# Antibody Fv variants against an acyl carrier protein

The target was an acyl carrier protein from Cytophagales.

Target sequence: MKERIIKILNNFGIDKSAVSDNANFMKDLGFDSLDTVDLMMQLEQEFNIAIPDDDYAKIVTVKSLVEYLEERQAIPA

Starting Fv, numbered sequentially along each chain: VH: EVQLVQSGAEVKKPGSSVKVSCKASGGTDSTRAYSWVRQAPGQGLEWMGAIGPLSGFTNYAQKFQGRVTITADESTSTAYMELSSLRSEDTAVYYCARSQRGESGIEYWGQGTLVTVSS VL: NFMLTQPHSVSESPGKTVTISCTRSSGSIGSNYVQWYQQRPGSAPTTVIYENNKRPSGVPDRFSGSIDSSSNSASLTISGLKTEDEADYYCQSLDDSVDEVVFGGGTKLTVL

This is the structural model for those sequences.
């Protein structure tokens, strides 16, 4: 799970060494709102899920992203 | 280790509804989905549906679509399953369960709740 | 939609090895992970195998899981059989075509 997320973050120029569970995408990793939308779209394609816009506010750190994806993958869809 | 404690046994009349609760305690870093599985007397296990308490995402088995509602309250670590239009065939033990991280397999099971539907 | 077919019952003596089969009726058994659950009388199920062949913490290594693509089946193997292994056993997999969890019909293991 986390390894696949790190590969996607590499597309945004984020090296593995800068990725920690508490890393905040906007405050620590430099994402703006367009980066956030782009990230969510790449995650949707990689994990074959839909991430509603209302859920973007729940996905603030690397840890919350991992938790969100693990929950979604546990439910058949 | 996660513990799942369910509400007590219920006796219901045909045509009524039942709502079973499932409170999770223990463990850390768990945002795993809740599943509901039932077992009629002398029968096997039957999956009813699941909810992700963080995402609110739900999926219901086609057999129960329209009669089952699964909800969760993340603030109290509690999931609920409501089954409406009860029939005698709905007499079963109802289990809540927590899924494995990132998988639909089950890691932890509740103790079960007997629901008896009789006239 | 597919079904998972298990033998209704199996029996074997203490110390011996038993194998419980779980045959998928359509599509490949390898398409989704198979789990195995143990249920003793009057108790909730517990997980003994997940992801085809992995054991949760606390499950003895005499429990093992395998997949056989040629027979389109999964198997639970219990070696060194003990009287405490007497229980019902269920296999489980995901049906991608309808996005539902499917359980096998269950197998009663008797240890004679």
């Amino acid at each position: 799970m986390k390894e696949r997320i790190i590969k996607i973050l590499n597309n945004f120029g984020i090296d593995k060494s800068a990725v920690s569970d508490n890393a905040n995408f906007m405050k620590d990793l430099g994402f703006d709102s367009l980066d956030t939308v782009d990230l969510m779209m790449q995650l949707e394609q990689e994990f074959n899920i839909a991430i509603p816009d209302d859920d973007y506010a729940k996905i603030v750190t690397v840890k919350s992203l991992v938790e969100y994806l693990e929950e979604r993958q546990a439910i058949p869809a | 280790e996660v513990q799942l404690v369910q509400s007590g046994a219920e006796v219901k009349k045909p045509g009524s509804s039942v709502k079973v609760s499932c409170k999770a305690s223990g463990g850390t870093d768990s945002t795993r989905a809740y599943s509901w599985v039932r077992q009629a007397p002398g029968q096997g296990l039957e999956w009813m549906g699941a909810i992700g308490p963080l995402s609110g995402f739900t999926n219901y088995a086609q057999k129960f679509q329209g009669r089952v509602t699964i909800t969760a309250d993340e603030s109290t670590s509690t999931a609920y399953m409501e089954l409406s239009s009860l029939r005698s065939e709905d007499t079963a033990v109802y289990y809540c369960a927590r899924s494995q991280r990132g998988e639909s397999g089950i890691e932890y099971w509740g103790q079960g709740t007997l629901v008896t539907v009789s006239s | 939609n597919f079904m998972l077919t298990q033998p209704h019952s199996v029996s074997e003596s203490p110390g011996k090895t038993v194998t419980i089969s779980c045959t998928r009726s359509s599509g490949s058994i390898g398409s989704n992970y198979v789990q195995w659950y143990q249920q003793r009388p009057g108790s909730a199920p517990t997980t003994v195998i997940y992801e085809n062949n992995k054991r949760p913490s606390g499950v003895p290594d005499r429990f093992s899981g395998s997949i056989d693509s040629s027979s389109n089946s999964a198997s639970l193997t219990i070696s060194g059989l003990k009287t405490e292994d007497e229980a019902d056993y269920y296999c489980q997999s995901l049906d991608d075509s309808v996005d539902e969890v499917v359980f096998g019909g269950g197998t009663k293991l008797t240890v004679l």

All structures and binding effects described here were computed, and none was measured.

## Trial 1: VH Pro53Leu + Phe57Arg + Arg101Trp

In the starting design, the first parent, VH Pro53 of CDR-H2 grazed target Glu71, while VH Phe57 lay against target Arg72 and Ile75. VH Arg101 of CDR-H3 formed a salt bridge with target Glu70. The variant was predicted to bind more weakly and was dropped. It could not be placed reliably, so its contacts were unknown. Losing the salt bridge or putting a positive charge beside target Arg72 may have hurt, but the effects could not be separated.

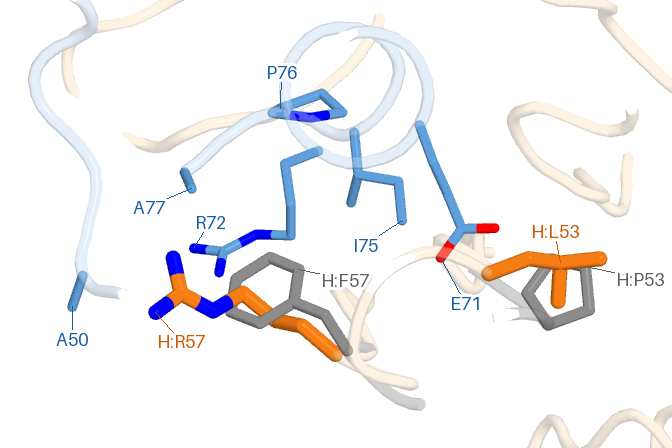
VH Phe57Arg and Pro53Leu overlaid on the parent complex near target Glu71, Arg72 and Ile75, with old side chains gray, new ones orange and target residues blue. Here and below, any dashes link polar atoms that lie close in one sampled model; only those that persist from model to model count as bonds in the text.

## Trial 2: VH Pro53Val

VH Pro53 made only marginal contact with target Glu71. With valine there, the Fv was less likely to bind, by the model, and the parent stayed. No dependable complex emerged. Proline restricts the backbone, so its value in this parent may have lain in shaping CDR-H2.

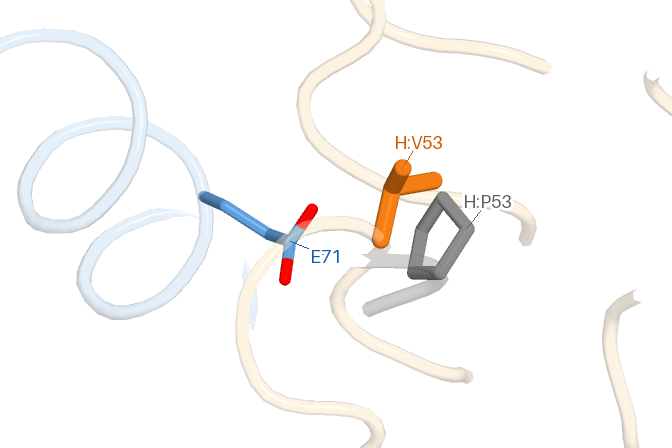
VH Pro53Val overlaid on the parent complex beside target Glu71.

## Trial 3: VH Pro53His

The same proline, at the edge of target Glu71, became a larger, polar histidine. Predicted binding weakened, and proline was retained. The variant's position was uncertain, leaving no evidence that histidine could hydrogen-bond to the glutamate to offset the lost backbone restraint.

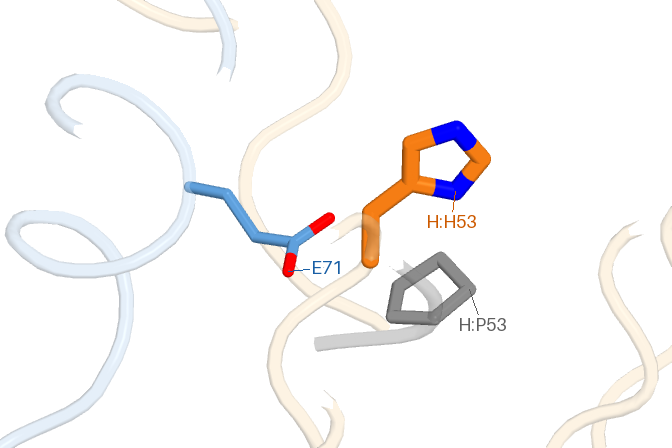
VH Pro53His superimposed on the parent complex near target Glu71.

## Trial 4: VH Ser104Gly

VH Ser104 in CDR-H3 just brushed target Ala74. The model rated the glycine variant less likely to bind, and it was set aside. No clear binding geometry was found. So faint a contact did not explain the result, though glycine may have loosened the loop.

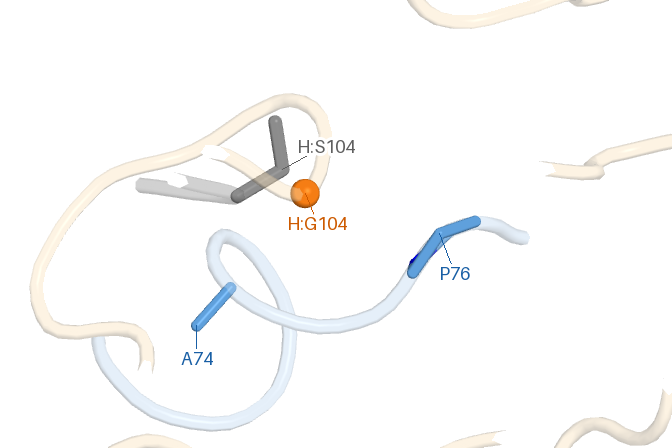
VH Ser104Gly with target Ala74 and Pro76.

## Trial 5: VH Ser55Met

VH Ser55 in CDR-H2 sat against target Tyr68 and Arg72 and hydrogen-bonded to target Glu71 through both backbone and side chain. The variant was predicted to bind more weakly, so serine stayed. Although the new contacts were unresolved, methionine lacks the hydroxyl that engaged the carboxylate and was probably too long for this spot.

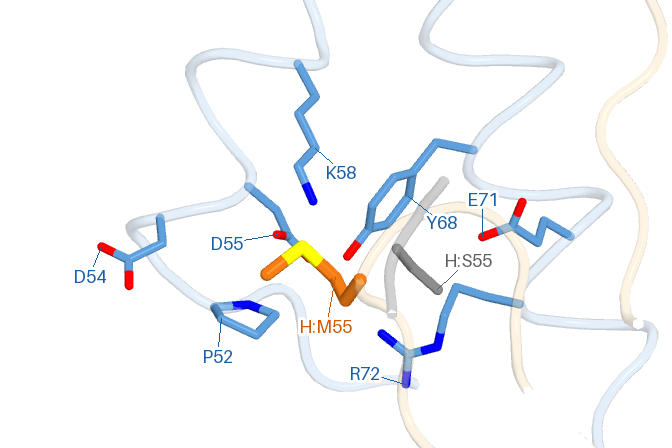
VH Ser55Met overlaid on the parent complex among target residues including Lys58, Tyr68, Glu71 and Arg72.

## Trial 6: VH Phe57Trp

The ring of VH Phe57 rested on target Arg72 and Ile75, where the last helix gives way to the tail. Tryptophan made binding less likely, by the model, and was not kept. The Fv had no well-defined placement. Aromatic character alone seemed insufficient, perhaps because the larger indole did not fit.

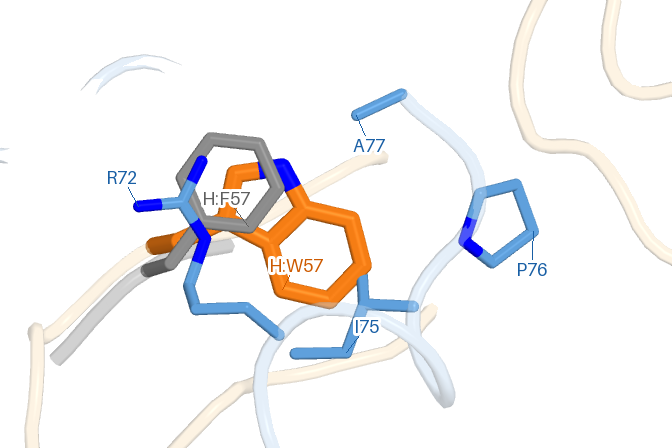
VH Phe57Trp laid over the parent complex near target Arg72, Ile75, Pro76 and Ala77.

## Trial 7: VH Leu54Arg

VH Leu54 in CDR-H2 leaned on target Glu67 and Tyr68, and its backbone hydrogen-bonded to target Lys58 and Glu71. Weaker binding was predicted for arginine, and the parent stood. The model gave no trustworthy structure. Despite the nearby glutamates, arginine may have lost nonpolar packing and been repelled by target Lys58.

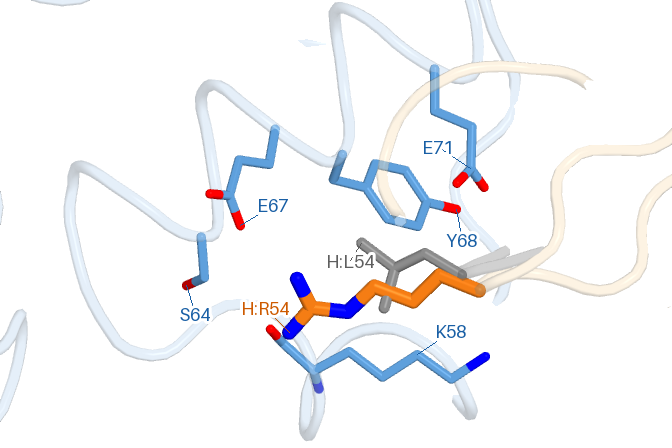
VH Leu54Arg overlaid on the parent complex near target Lys58, Glu67, Tyr68 and Glu71.

## Trial 8: VH Gly52Asp

VH Gly52 in CDR-H2 lay just within reach of target Glu71 and Ile75. By the model, the aspartate variant was less likely to bind, and it was discarded. Its arrangement on the target remained unclear. A side chain may have crowded the site, and a negative charge would be poorly suited beside target Glu71.

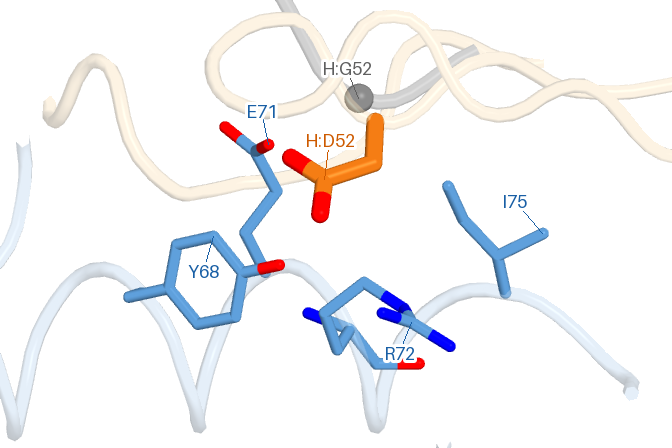
VH Gly52Asp superimposed on the parent complex with target Tyr68, Glu71, Arg72 and Ile75.

## Trial 9: VH Asp29Phe + VH Phe57Leu + VL Leu94Tyr

VH Asp29 in CDR-H1 had no consistent target contact, VH Phe57 covered target Arg72 and Ile75, and VL Leu94 in CDR-L3 touched target Pro76. Together the changes were predicted to weaken binding, and none was carried forward. No reliable complex was obtained. Nonpolar contacts with the tail may have suffered in both chains, but no single change could be blamed.

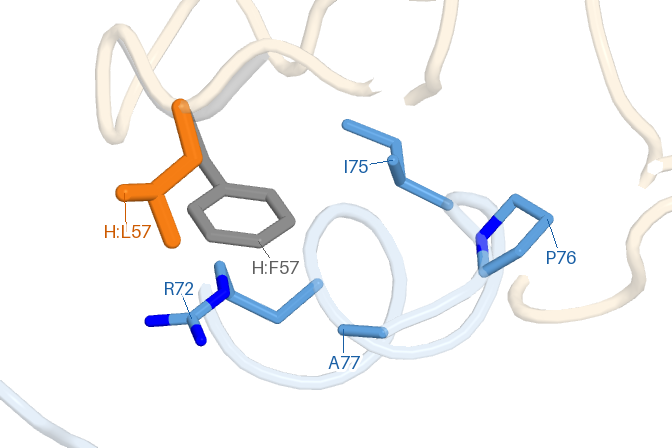
VH Phe57Leu overlaid on the parent complex near target Arg72, Ile75, Pro76 and Ala77.

## Trial 10: VH Arg101Tyr + VL Leu94Phe + VL Glu100Asp

VH Arg101 paired with target Glu70. In CDR-L3, VL Leu94 lay against target Pro76, which VL Glu100 only skimmed. This combination was less likely to bind, by the model, so the parent was kept. The new contacts could not be assigned. Tyrosine cannot form the salt bridge, a plausible cost, although the VL changes may also have contributed.

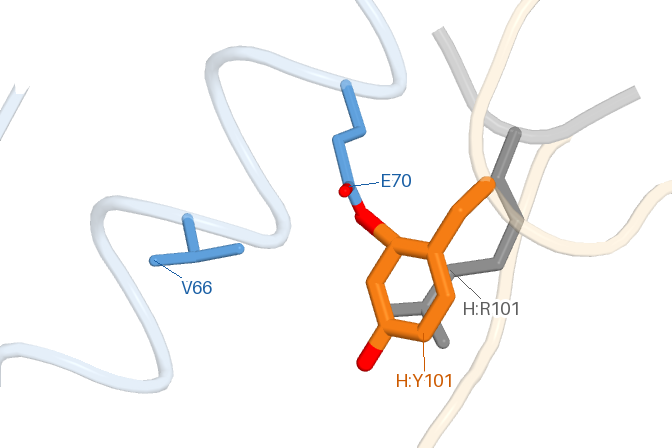
VH Arg101Tyr with target Val66 and Glu70.

## Trial 11: VH Gly52Asn

VH Gly52, in light contact with target Glu71 and Ile75, became asparagine. The variant was predicted to bind more weakly, and glycine stayed. Its placement was doubtful. Since neutral asparagine and charged aspartate both lost ground, limited room or a backbone shape suited to glycine seemed a better explanation than charge alone.

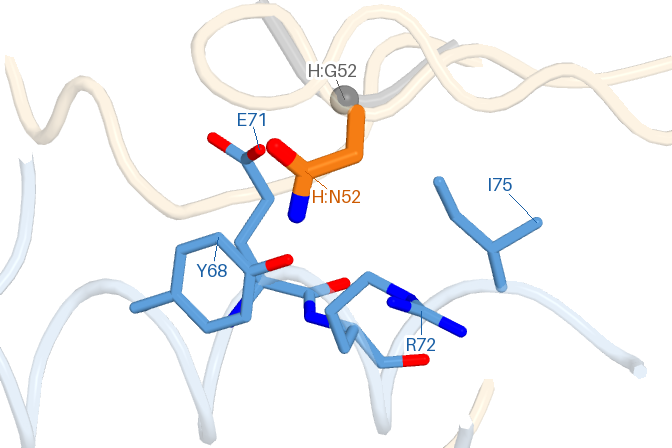
VH Gly52Asn laid over the parent complex near target Tyr68, Glu71, Arg72 and Ile75.

## Trial 12: VH Leu54Ile

The side chain of VH Leu54 met the target helix at Glu67 and Tyr68. Its isomer lowered the modelled likelihood of binding and was not adopted. The model settled on no clear complex. Isoleucine is similarly hydrophobic but branches nearer the backbone, which suggested that shape mattered here.

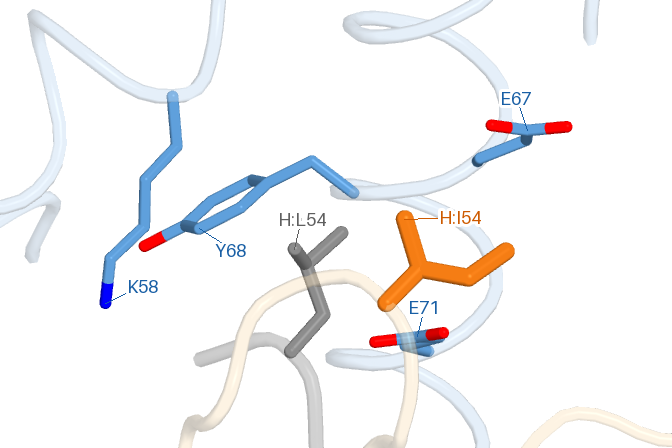
VH Leu54Ile with target Lys58, Glu67, Tyr68 and Glu71.

## Trial 13: VH Thr31Asn + VH Phe57Leu + VL Asp99Glu

VH Thr31 in CDR-H1 touched target Glu67, VH Phe57 met target Arg72 and Ile75, and VL Asp99 in CDR-L3 rested on target Pro76 and Ala77. The prediction was for weaker binding, and the changes were dropped. With no dependable structure, the cause stayed open, though each change reshaped a side chain that had been touching the target.

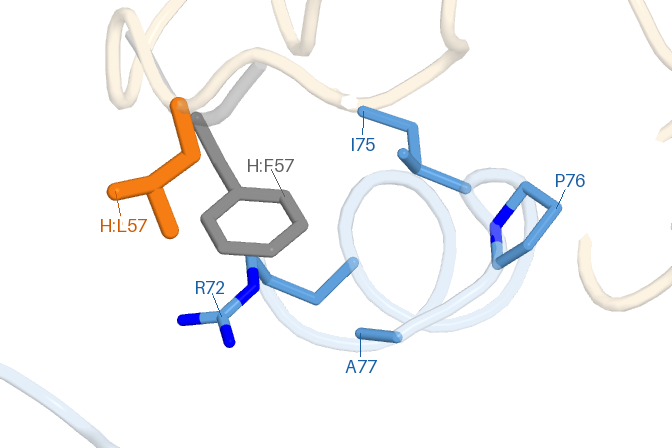
VH Phe57Leu superimposed on the parent complex beside target Arg72, Ile75, Pro76 and Ala77.

## Trial 14: VH Leu54Ser

VH Leu54, which covered target Glu67 and Tyr68, became a small, polar serine. The Fv was less likely to bind, by the model, and leucine remained. The bound geometry was unresolved. Serine could in principle keep the backbone hydrogen bonds, so this result, with those for arginine and isoleucine, pointed to leucine's particular fit.

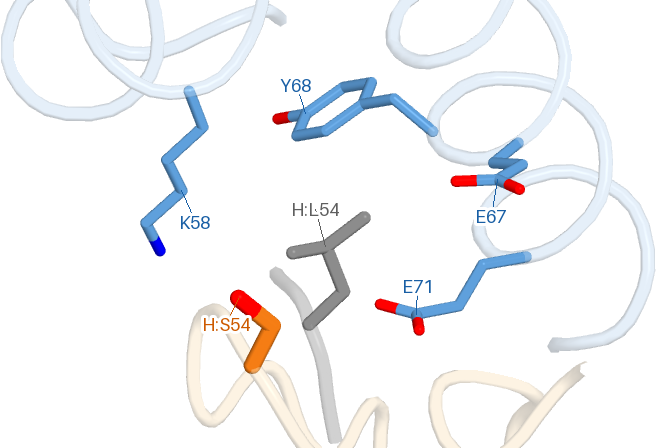
VH Leu54Ser overlaid on the parent complex near target Lys58, Glu67, Tyr68 and Glu71.

## Trial 15: VH Phe57Leu

VH Phe57, lying across target Arg72 and Ile75, was this time changed to leucine alone. The variant was predicted to bind more weakly and was left behind. It could not be positioned with confidence. As both leucine and tryptophan fell short, the site appeared to prefer a flat ring of phenylalanine's size. This change may also have contributed in trials 9 and 13.

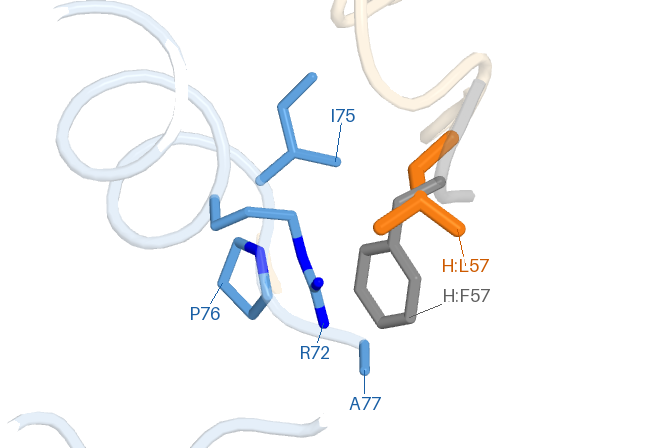
VH Phe57Leu with target Arg72, Ile75, Pro76 and Ala77.

## Trial 16: VH Asn59Met

VH Asn59 in CDR-H2 hydrogen-bonded to the backbone of target Pro76. Binding became less likely with methionine, by the model, and the parent was retained. No reliable contacts were available, but a methionine side chain cannot donate that bond, so the tail probably lost an anchor.

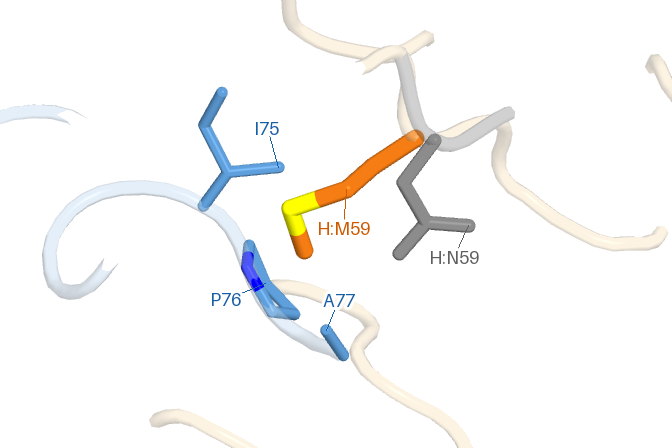
VH Asn59Met laid over the parent complex near target Ile75, Pro76 and Ala77.

## Trial 17: VL Val101Tyr

VL Val101 in CDR-L3 scarcely reached target Pro76. The tyrosine variant was predicted to bind more tightly and became the new parent. VL Tyr101 now lay against target Pro76, and VH Ser99 gained a hydrogen bond to the backbone of target Ala74. Aromatic rings pair well with proline, and the longer side chain probably filled a gap and steadied the tail.

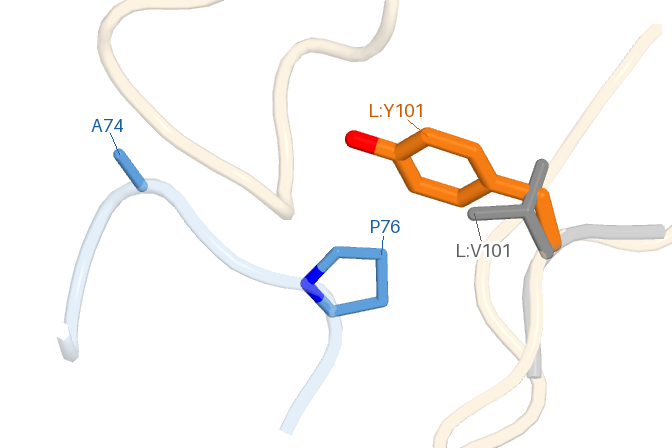
VL Val101Tyr near target Ala74 and Pro76, with the previous binder overlaid on the new complex.

## Trial 18: VH Asp29Phe + Pro53Val + Ser99Leu

In the parent carrying VL Tyr101, VH Asp29 had no lasting target contact, VH Pro53 rested on target Glu71, and VH Ser99 in CDR-H3 hydrogen-bonded to the backbone of target Ala74. The variant was predicted to bind far more tightly, and all three changes were kept.

VH Leu99 traded the hydrogen bond for nonpolar contact with target Ala74. VH Val53 made a backbone hydrogen bond to target Glu71, plausibly through the amide hydrogen that proline lacks. VH Phe29 formed no steady contact, so the interface did not explain any role it had. Nearby, VH Leu54 gained a backbone hydrogen bond to target Lys58, and its packing shifted from target Glu67 and Glu71 to Lys58 and Tyr68. VH Ala33 lost contact with target Ala74.

No change could be credited alone. VH Pro53Val had weakened predicted binding in trial 2, so it either depended on the other changes, including VL Tyr101, or was outweighed by its companions.

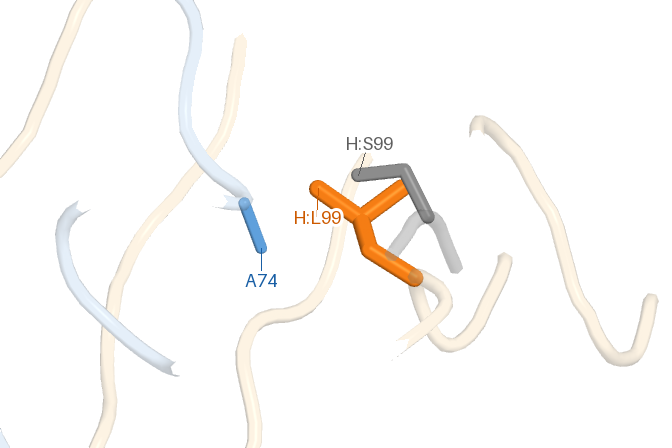
VH Ser99Leu beside target Ala74.

## The overall best design

The trial 18 variant ranked highest, carrying VH Asp29Phe + Pro53Val + Ser99Leu and VL Val101Tyr. It was far more likely to bind than the starting design, by the model, with moderate confidence in its interface.

Final sequence: VH: EVQLVQSGAEVKKPGSSVKVSCKASGGTFSTRAYSWVRQAPGQGLEWMGAIGVLSGFTNYAQKFQGRVTITADESTSTAYMELSSLRSEDTAVYYCARLQRGESGIEYWGQGTLVTVSS VL: NFMLTQPHSVSESPGKTVTISCTRSSGSIGSNYVQWYQQRPGSAPTTVIYENNKRPSGVPDRFSGSIDSSSNSASLTISGLKTEDEADYYCQSLDDSVDEYVFGGGTKLTVL

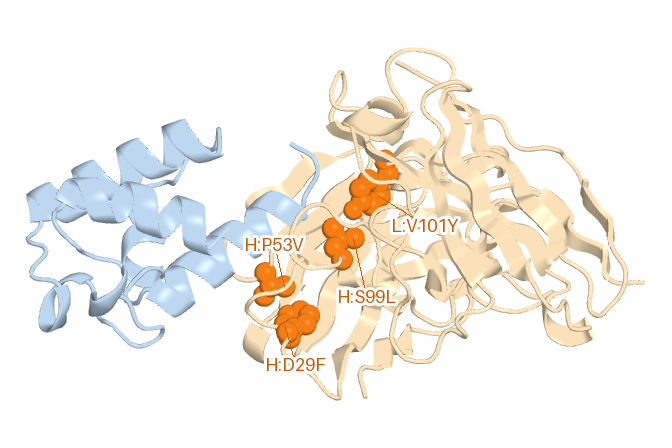
The whole final complex, with the target pale blue, the binder pale orange and side chains that differ from the start as orange spheres.

## What this target wants from a binder

The predictions favored a binder that held both the target's last helix and its tail. Along the helix, they favored polar partners for the acidic residues: VH Arg101 for target Glu70, and the VH Ser55 hydroxyl and the backbone of VH 53 to 55 for target Glu71. Beside these, they preferred leucine at VH 54 against target Lys58 and Tyr68, and phenylalanine at VH 57 across target Arg72 and Ile75.

Toward the tail, the favored contacts were mostly nonpolar. VL Tyr101, VL Leu94 and framework VH Trp47 surrounded target Pro76, while VH Asn59 hydrogen-bonded to its backbone. Small VH Ala33 and Ala50 met target Ile75. VH Leu99 covered target Ala74, although it was supported only in combination.

The predictions argued against aspartate or asparagine in place of VH Gly52, glycine at VH 104, and methionine in place of the hydrogen-bonding side chains at VH 55 and 59. Even conservative changes at VH 54 and 57 were disfavored, as were the lone replacements of VH Pro53 and both combinations that removed VH Arg101.